Design review: a minibinder against bacterial NuoE

The surface covered on NuoE, a subunit of bacterial NADH-quinone oxidoreductase, has two main parts. One is a helical face rich in aromatic and aliphatic side chains. The other is a glutamate-bearing strand that runs into a loop and offers its backbone for pairing.

Target sequence: MTAPPGYLKADDVRAMEGIVGRYPIKASAIMPLLHFVQGKKQSLDEEDLVFIANMLEIPHVRAFEVATYYTMFFTKPMGRHLVQICRSMSCSVNGSDEILGAVERELGIEVGQTTADGIFSLVEVECIGACDHAPALMVDADLYRQVSADGVGSILESYRQKA

Starting binder, 89 residues: SLIRKKFRKLVKKVEELAKKYKSKKELKKLLRKVRKLARKFKKELPKDDYEFSASFQRYKDDGKERYRLNFILFDKNTNKVDQFIIDLS

Predicted starting complex, target first:
């Protein structure tokens, strides 16, 4: 495991490990960890993102990609969970537009917005080479393949309970 | 490094394509070309040494629809990141 950034004390690392332990899948803790670091020093540096990615055992580019959305929401609170809708030609052919509609209806928001209760933020993305599995929905760093419009509600509800 | 030079060439070529395909109706054509370039670069990438991501984002800013391409190259040996965001709006 990579050494933590110098400003994070042992108690901070234990708190982050505790956050990860709340989730059956480590990748699900990416948003709370980003929020924790943001709260400590009001920035997300490269060193922070490398440490978080290693702790979660996810690709580093995934952590950097998710962190990009913080610049989109700095004037608004980010939701506890980041929902990403895949919008490739492959995803469009396999009904990703229906999935977007279902997500917007379930959350009561449009792409680029955060739910009033602060649980979800919604963005639209097309991942090069990763969007071969349509329809695709990502929540935090979790990938859901072959999602039906009817299945969106139960997926999103599971993240409401993880708070 | 050679990989970092190739990455910058990819980004530069995408920037030139973005100038050529400016309209929303041409966006799908642009993204198809970008995907092809990104896949070619990914094939040449030593995956033990590098991680690569290319993504397309849609969001609203002051009520206007905005579009971005986000290219990330991460060097696993040095922990150096190169990231370029191309605004398509």
């Amino acid at each position: 495991m990579t050494a933590p950034p110098g400003y994070l004390k042992a108690d901070d690392v234990r708190a982050m490990e505790g956050i990860v332990g709340r989730y059956p899948i480590k990748a699900s803790a990416i948003m709370p960890l980003l929020h924790f670091v943001q709260g400590k020093k009001q920035s997300l540096d490269e060193e922070d993102l490398v440490f978080i990615a290693n702790m979660l055992e996810i690709p580093h580019v995934r952590a950097f990609e998710v962190a990009t959305y913080y610049t989109m929401f700095f004037t608004k609170p980010m939701g506890r969970h980041l929902v990403q809708i895949c919008r490739s030609m492959s995803c469009s052919v396999n009904g990703s537009d229906e999935i977007l509609g279902a997500v917007e209806r379930e959350l009561g928001i449009e792409v680029g917005q955060t739910t009033a209760d602060g649980i979800f933020s919604l963005v639209e993305v097309e991942c090069i080479g990763a969007c071969d599995h349509a329809p695709a929905l990502m929540v935090d760093a979790d990938l859901y393949r072959q999602v039906s419009a009817d299945g969106v509600g139960s997926i999103l509800e599971s993240y409401r309970q993880k708070a | 490094s050679l990989i970092r030079k190739k990455f910058r060439k990819l980004v530069k070529k995408v920037e030139e394509l973005a100038k050529k395909y400016k309209s929303k109706k041409e966006l799908k054509k642009l993204l198809r070309k970008v995907r092809k370039l990104a896949r070619k670069f990914k094939k040449e990438l030593p995956k033990d040494d590098y991680e690569f991501s290319a993504s397309f984002q849609r969001y609203k800013d002051d009520g206007k629809e905005r579009y971005r391409l986000n290219f990330i190259l991460f060097d696993k040996n040095t922990n150096k990141v190169d990231q370029f965001i191309i605004d398509l709006s």

All structures and effects on binding here are model predictions, untested at the bench.

In the starting design, binder Ala54, Phe56 and Arg58, on the first strand, form backbone hydrogen bonds with target Ile128, Glu126 and Glu124, respectively. The binder's second helix also rests on Ile128, while its second and third strands cover the helical face. Each mutant is built on and compared with the current lead, initially the starting design.

1. Val81→Leu gives a predicted loss. Binder Val81, on the third strand, lies against target Glu46 and Phe64, whereas the leucine mutant cannot be placed reliably on the target. The site may suit a short, β-branched side chain, which also favors strand structure. Valine stays.

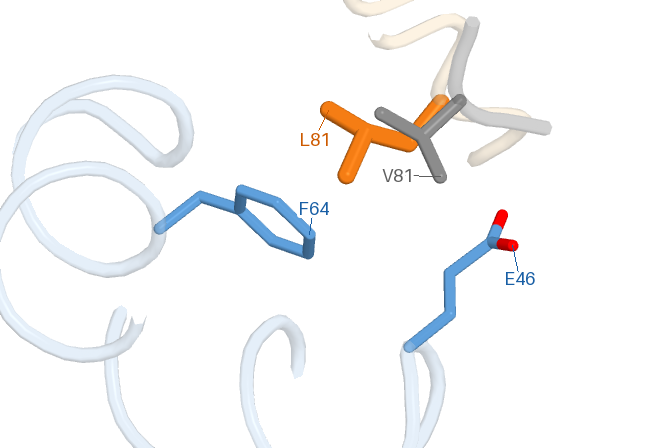
Binder Val81→Leu beside target Glu46 and Phe64, with the old side chain gray, the new one orange and target residues blue. Each close-up shows one of several predicted models, with close polar atoms joined by dashes; the discussion ignores those that don't recur across predictions.

2. Phe52→Leu underperforms in silico and is set aside. Binder Phe52, on the first strand, only grazes target Val61, yet the mutant's binding mode is uncertain. So slight a contact does not explain the loss, though the ring might support the binder's own fold.

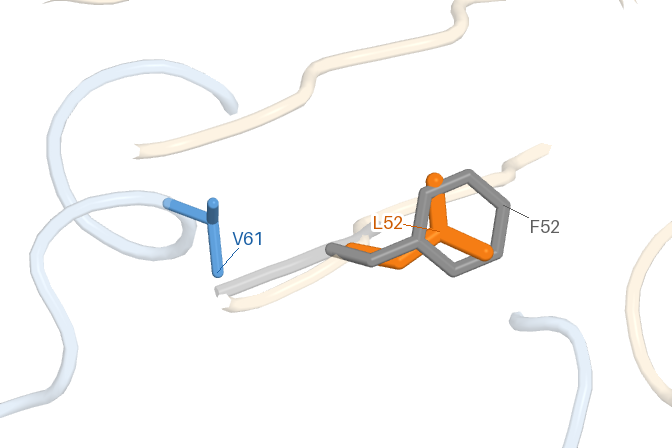
Phe52→Leu near target Val61, overlaid on the earlier design's pose.

3. Gln57→Ile/Tyr59→Trp is predicted to be advantageous and becomes the current lead. On the binder's first strand, Gln57 rests on target Tyr69; isoleucine keeps that contact and adds Met72 and Val125. Tryptophan, like the tyrosine it replaces, lies against target Met72. Fuller nonpolar coverage between the target's helical face and strand is a plausible cause, but neither substitution is tested alone.

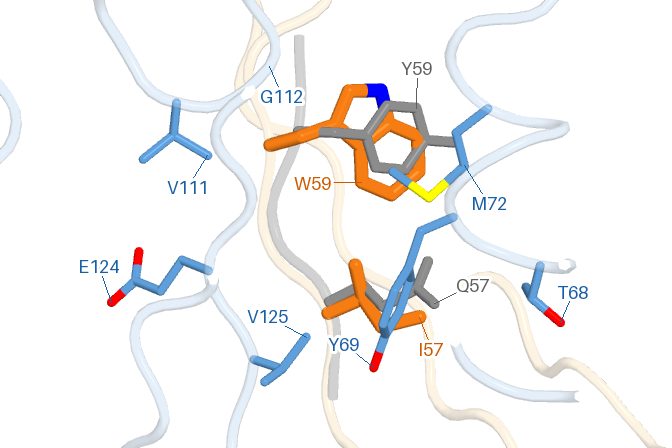
Gln57→Ile/Tyr59→Trp among target residues including Tyr69, Met72, Val111 and Val125.

4. With Arg35→Ala/Phe56→His, computed binding goes down sharply. In the current lead, binder Arg35 reaches from the second helix to target Ile128, while binder Phe56 pairs with the Glu126 backbone and contacts both Glu126 and Ile128. The mutant yields no dependable complex and is dropped. Both substitutions could strip nonpolar cover from Ile128, and their effects cannot be separated.

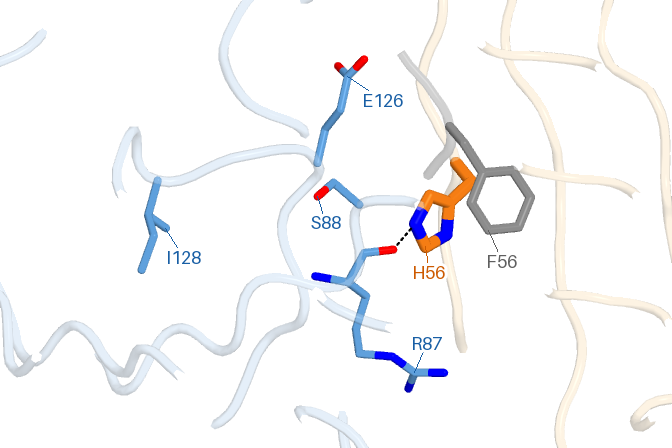
Phe56→His with target Arg87, Ser88, Glu126 and Ile128.

5. Leu31→Ile/Glu51→Phe is far inferior by the score. Binder Leu31, on the second helix, merely brushes target Met89 and Glu126. Binder Glu51, on the first strand, nestles against target Pro59, His60 and Val61, hydrogen-bonding to the backbone of the last two and to the His60 side chain. A phenyl ring cannot make those bonds, which may explain the loss, but the mutant's placement is unreliable and a β-branched residue in the helix could also contribute.

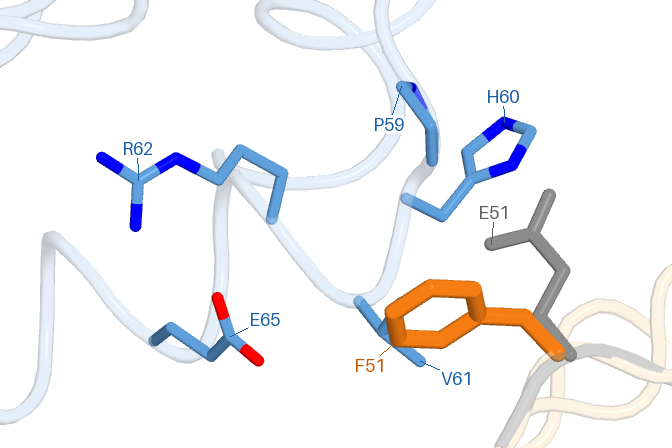
Glu51→Phe near target Pro59, His60 and Val61, overlaid on the earlier design's pose.

6. Asn70→His brings a large predicted loss. Binder Asn70, on the second strand, hydrogen-bonds to target Thr68 in the starting design but only skims it in the current lead. With histidine, the model finds no convincing arrangement of the two chains. The ring may fit poorly here, although the light contact does not account for so large an effect.

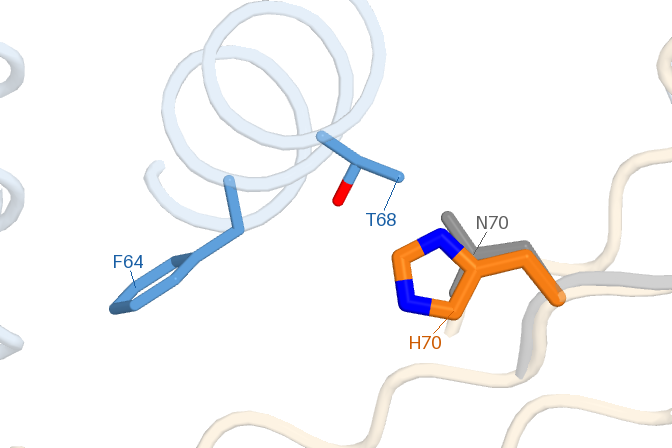
Asn70→His near target Phe64 and Thr68, overlaid on the earlier design's pose.

7. Phe52→Leu, now made in the binder carrying Ile57 and Trp59, is predicted to be severely damaging. The phenylalanine again makes only glancing contact with target Val61, and the mutant again lacks a trustworthy position. Losses in two backgrounds suggest a structural role that the target contacts do not reveal.

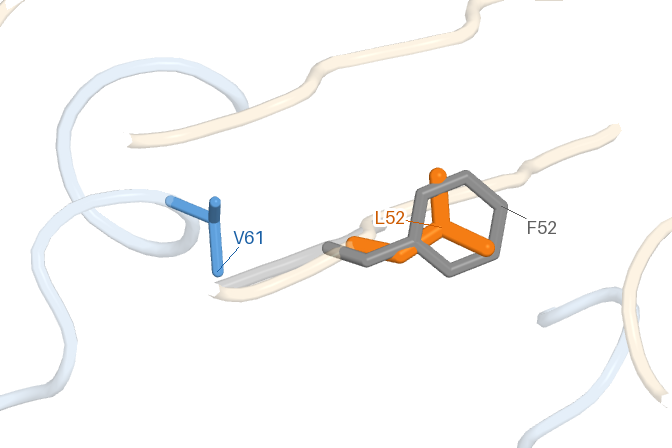
Phe52→Leu beside target Val61, superimposed on the earlier design's pose.

8. Lys42→Ala outperforms the current lead in silico and is carried forward. Binder Lys42, on the second helix, sits at the fringe of target Gly129 and Ala130, and alanine makes no consistent target contact in this model. Nearby, binder Arg39 gains a salt bridge with target Asp132. The benefit may therefore be indirect: removing a long, positive neighbor could let the arginine settle against the loop.

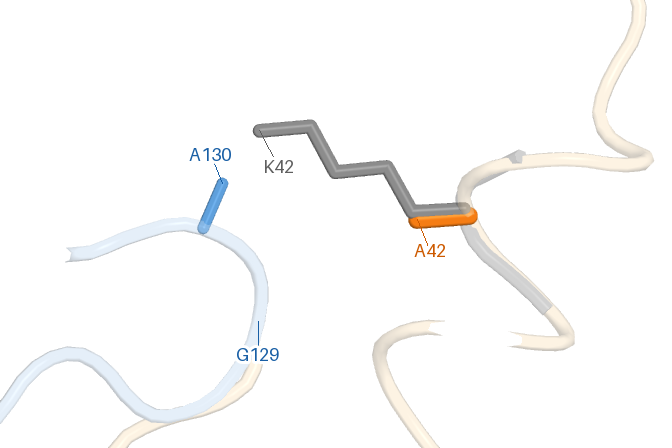
Lys42→Ala beside target Gly129 and Ala130.

9. Phe56→Trp/Ile72→Met underperforms badly in silico. Binder Phe56 lies against target Glu126 and pairs with its backbone, while binder Ile72, on the second strand, fits among target Val61, Phe64 and Glu65. The mutant's contacts are too uncertain to read. A bulkier ring could disturb strand pairing, or flexible methionine could fill the helical site less well; either or both may be responsible.

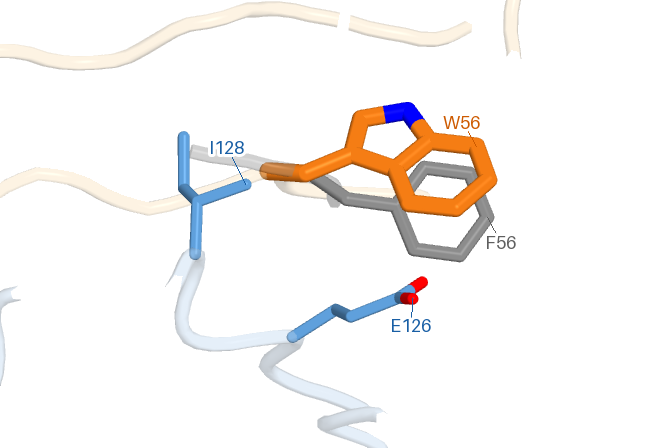
Phe56→Trp with target Glu126 and Ile128.

10. Asn79→Ala leaves computed binding about the same. At this third-strand position, both side chains make only marginal contact with target Val50. Elsewhere, binder Leu31 and Phe56 gain contact with target Met89, while binder Arg58 loses its packing against target Glu124. The amide appears dispensable, but with no clear gain the current lead keeps Asn79.

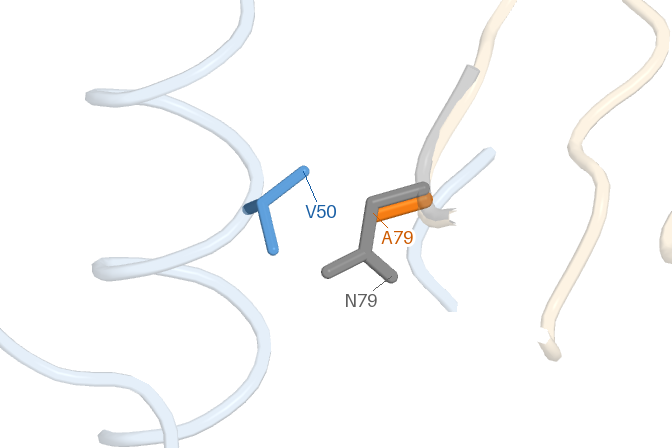
Asn79→Ala beside target Val50.

11. For Lys60→Asn/Phe74→Leu, the predicted loss is large. Binder Lys60, on the first strand, forms a salt bridge with target Glu110 and a backbone hydrogen bond with Val111. Binder Phe74, on the second strand, spans target Val50, His60 and Phe64. The mutant, which cannot be docked with confidence, gives up both a charge and a broad aromatic surface, so this comparison cannot say which matters more.

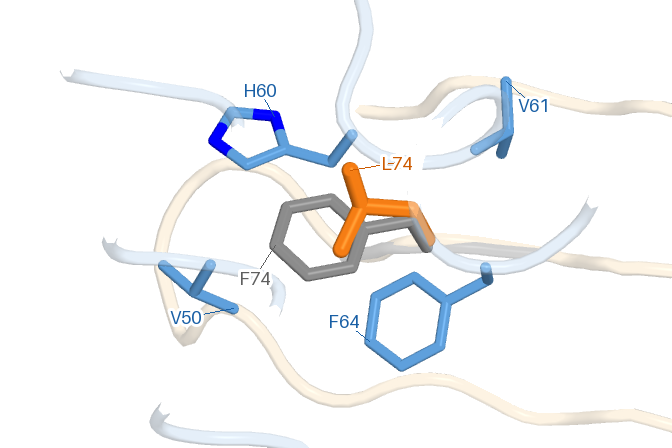
Phe74→Leu among target Val50, His60, Val61 and Phe64, overlaid on the earlier design's pose.

12. Asn70→Asp sends computed binding steeply down. Binder Asn70 lightly touches target Glu65 and Thr68; no reliable complex emerges with aspartate. Since the size hardly changes, repulsion from Glu65 or loss of the amide's hydrogen-bond donor is a reasonable inference. Charge alone would not explain the histidine result, so the position may need both asparagine's shape and its neutral polarity.

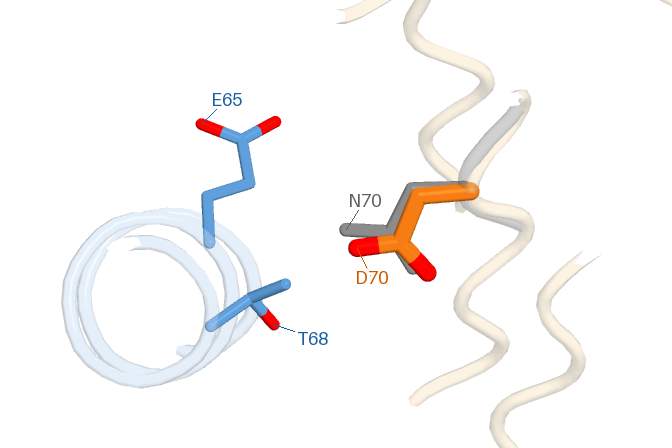
Asn70→Asp near target Glu65 and Thr68, overlaid on the earlier design's pose.

13. Glu51→Gln/Gln83→Arg is predicted to be highly damaging. It alters two polar contacts: the hydrogen bonds from binder Glu51 to target His60 and Val61, and the one from binder Gln83, on the third strand, to target Thr68. Glutamine may accept hydrogen bonds less well than a carboxylate, and arginine may be too long for its site. The mutant's geometry is unresolved, and neither explanation is isolated.

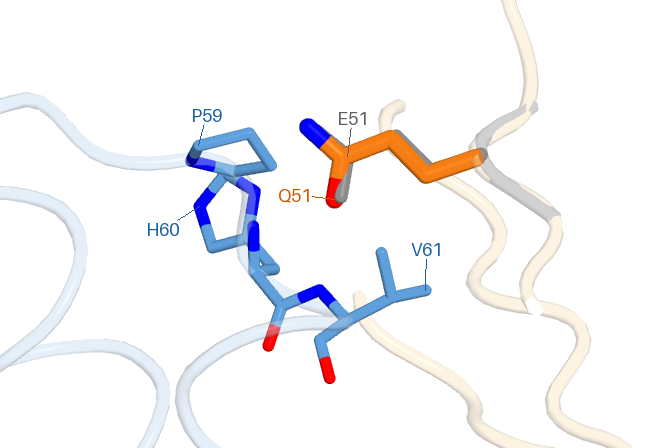
Glu51→Gln near target Pro59, His60 and Val61, overlaid on the earlier design's pose.

14. Lys60→Leu/Leu69→Met is predicted to be tolerated, with no clear gain, and is not adopted. Binder Leu60 trades the salt bridge to target Glu110 for packing against it and retains the backbone bond to Val111. On the binder's second strand, Met69 loses leucine's faint contact with target Ile128. The salt bridge seems unnecessary in this pairing, which raises suspicion of Phe74→Leu in mutant 11 without proving the case.

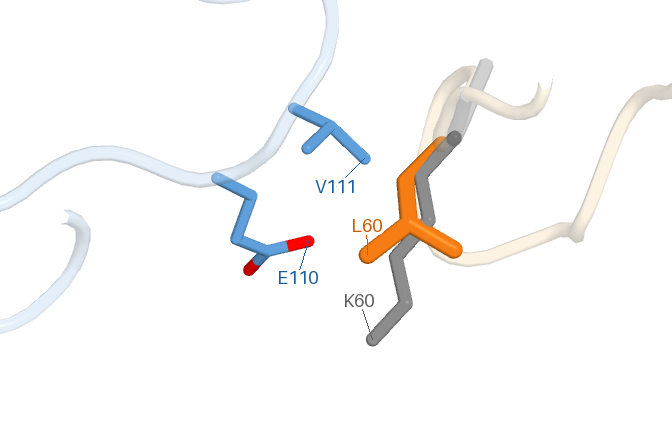
Lys60→Leu with target Glu110 and Val111.

15. Ile85→Leu is superior by the score and becomes the current lead. On the binder's third strand, isoleucine scarcely reaches target Thr68, whereas leucine sits against it. Binder Trp59 also gains contact with target Phe73. Moving the branch point one carbon outward may help the sheet seat on the helical face without adding volume.

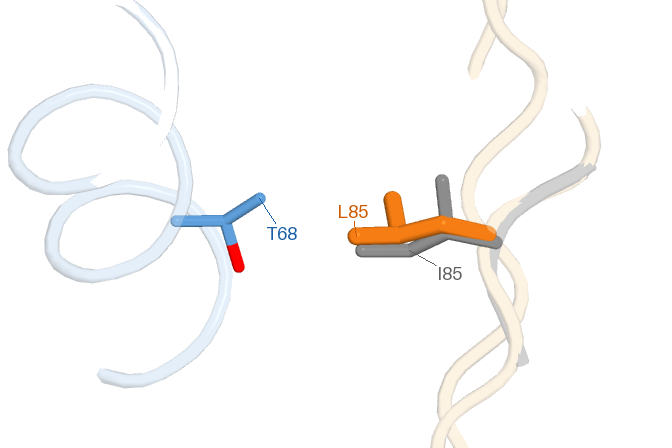
Ile85→Leu beside target Thr68.

16. With Lys60→Met, computed binding goes down. In the current lead, binder Lys60 is now only in loose contact with target Glu110 and Val111, and the same holds for methionine. These contacts do not explain the loss, and the earlier tolerance of leucine argues against a simple need for positive charge. Lysine stays.

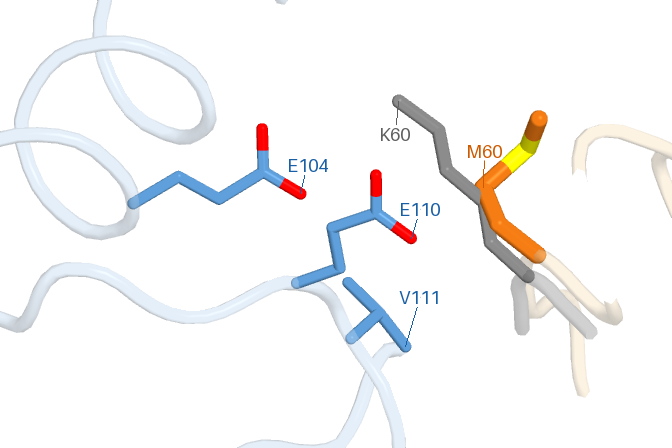
Lys60→Met with target Glu104, Glu110 and Val111.

17. Asn79→Tyr produces a large predicted loss. Binder Asn79 now rests on target Val50; tyrosine keeps that contact and also reaches target Thr2, near the amino terminus. An added contact is thus no guarantee of improvement. Given that alanine is tolerated, bulk may be the problem, although the contacts themselves show no clear cause.

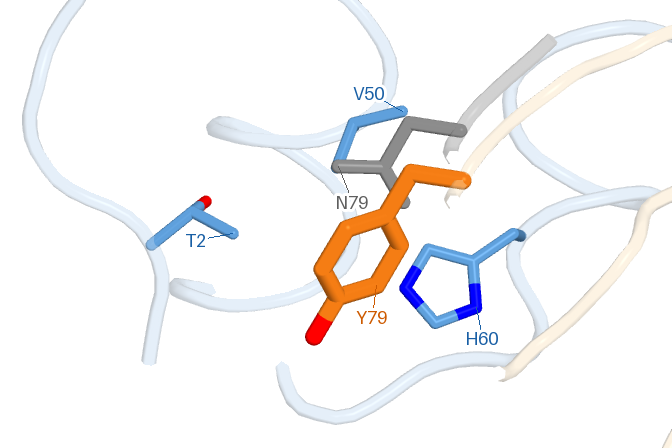
Asn79→Tyr with target Thr2, Val50 and His60.

18. Ala54→Gly is inferior by the score and is not kept. On the binder's first strand, glycine preserves the backbone hydrogen bond with target Ile128 but loses alanine's packing against that residue. The methyl group probably supplies useful nonpolar contact, and glycine may also make the paired strand more flexible.

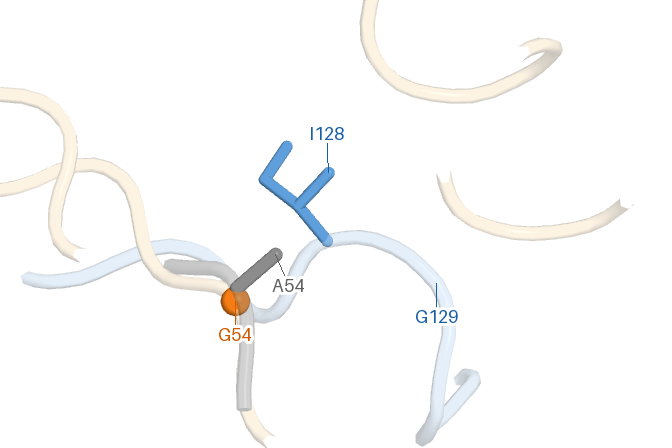
Ala54→Gly beside target Ile128 and Gly129.

The best design overall is mutant 15, which carries Gln57→Ile/Tyr59→Trp, Lys42→Ala and Ile85→Leu. It far outperforms the starting design in silico, and its interface is predicted with confidence. In this complex, binder Ala42 does contact target Ala130, and binder Arg35 forms a salt bridge with target Glu126.

Final sequence: SLIRKKFRKLVKKVEELAKKYKSKKELKKLLRKVRKLARKFAKELPKDDYEFSASFIRWKDDGKERYRLNFILFDKNTNKVDQFLIDLS

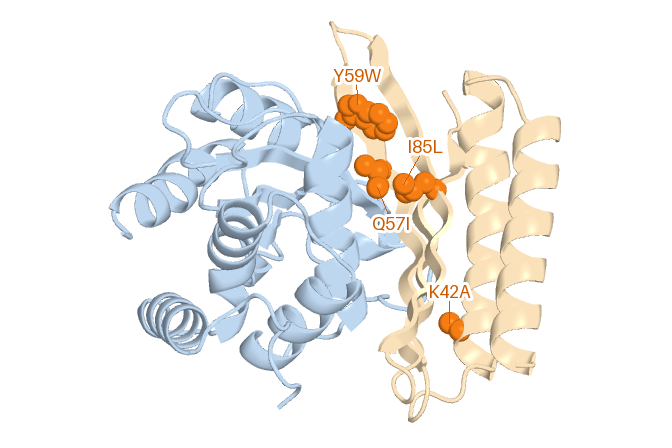
The whole final complex, with the target pale blue, the binder pale orange and side chains that differ from the start as orange spheres.

Along the target's strand and loop, the predictions favor backbone pairing through binder positions 54, 56 and 58, with Ala54, Phe56 and Arg35 covering target Ile128. Binder arginines 35, 39 and 58 complement target Glu126, Asp132 and Glu124, respectively, and alanine is preferred to lysine at position 42.

On the helical face, they favor closely fitted nonpolar side chains: binder Ile57 and Trp59 together around target Met72; Ile72, Phe74 and Val81 around target Phe64; and Leu85 on target Thr68. The favored design also keeps hydrogen bonds from binder Glu51 to target His60 and Val61, and from binder Gln83 to Thr68. The evidence for keeping binder residues 35, 51, 56, 72, 74 and 83 comes from contacts and paired substitutions, so their individual importance remains uncertain.

In the binder, the predictions argue against glycine at 54, leucine at 52 or 81, histidine or aspartate at 70, methionine at 60 and tyrosine at 79. They particularly favor retaining the aromatic Phe52 and the small, neutral Asn70, both much more sensitive to substitution than their light target contacts suggest.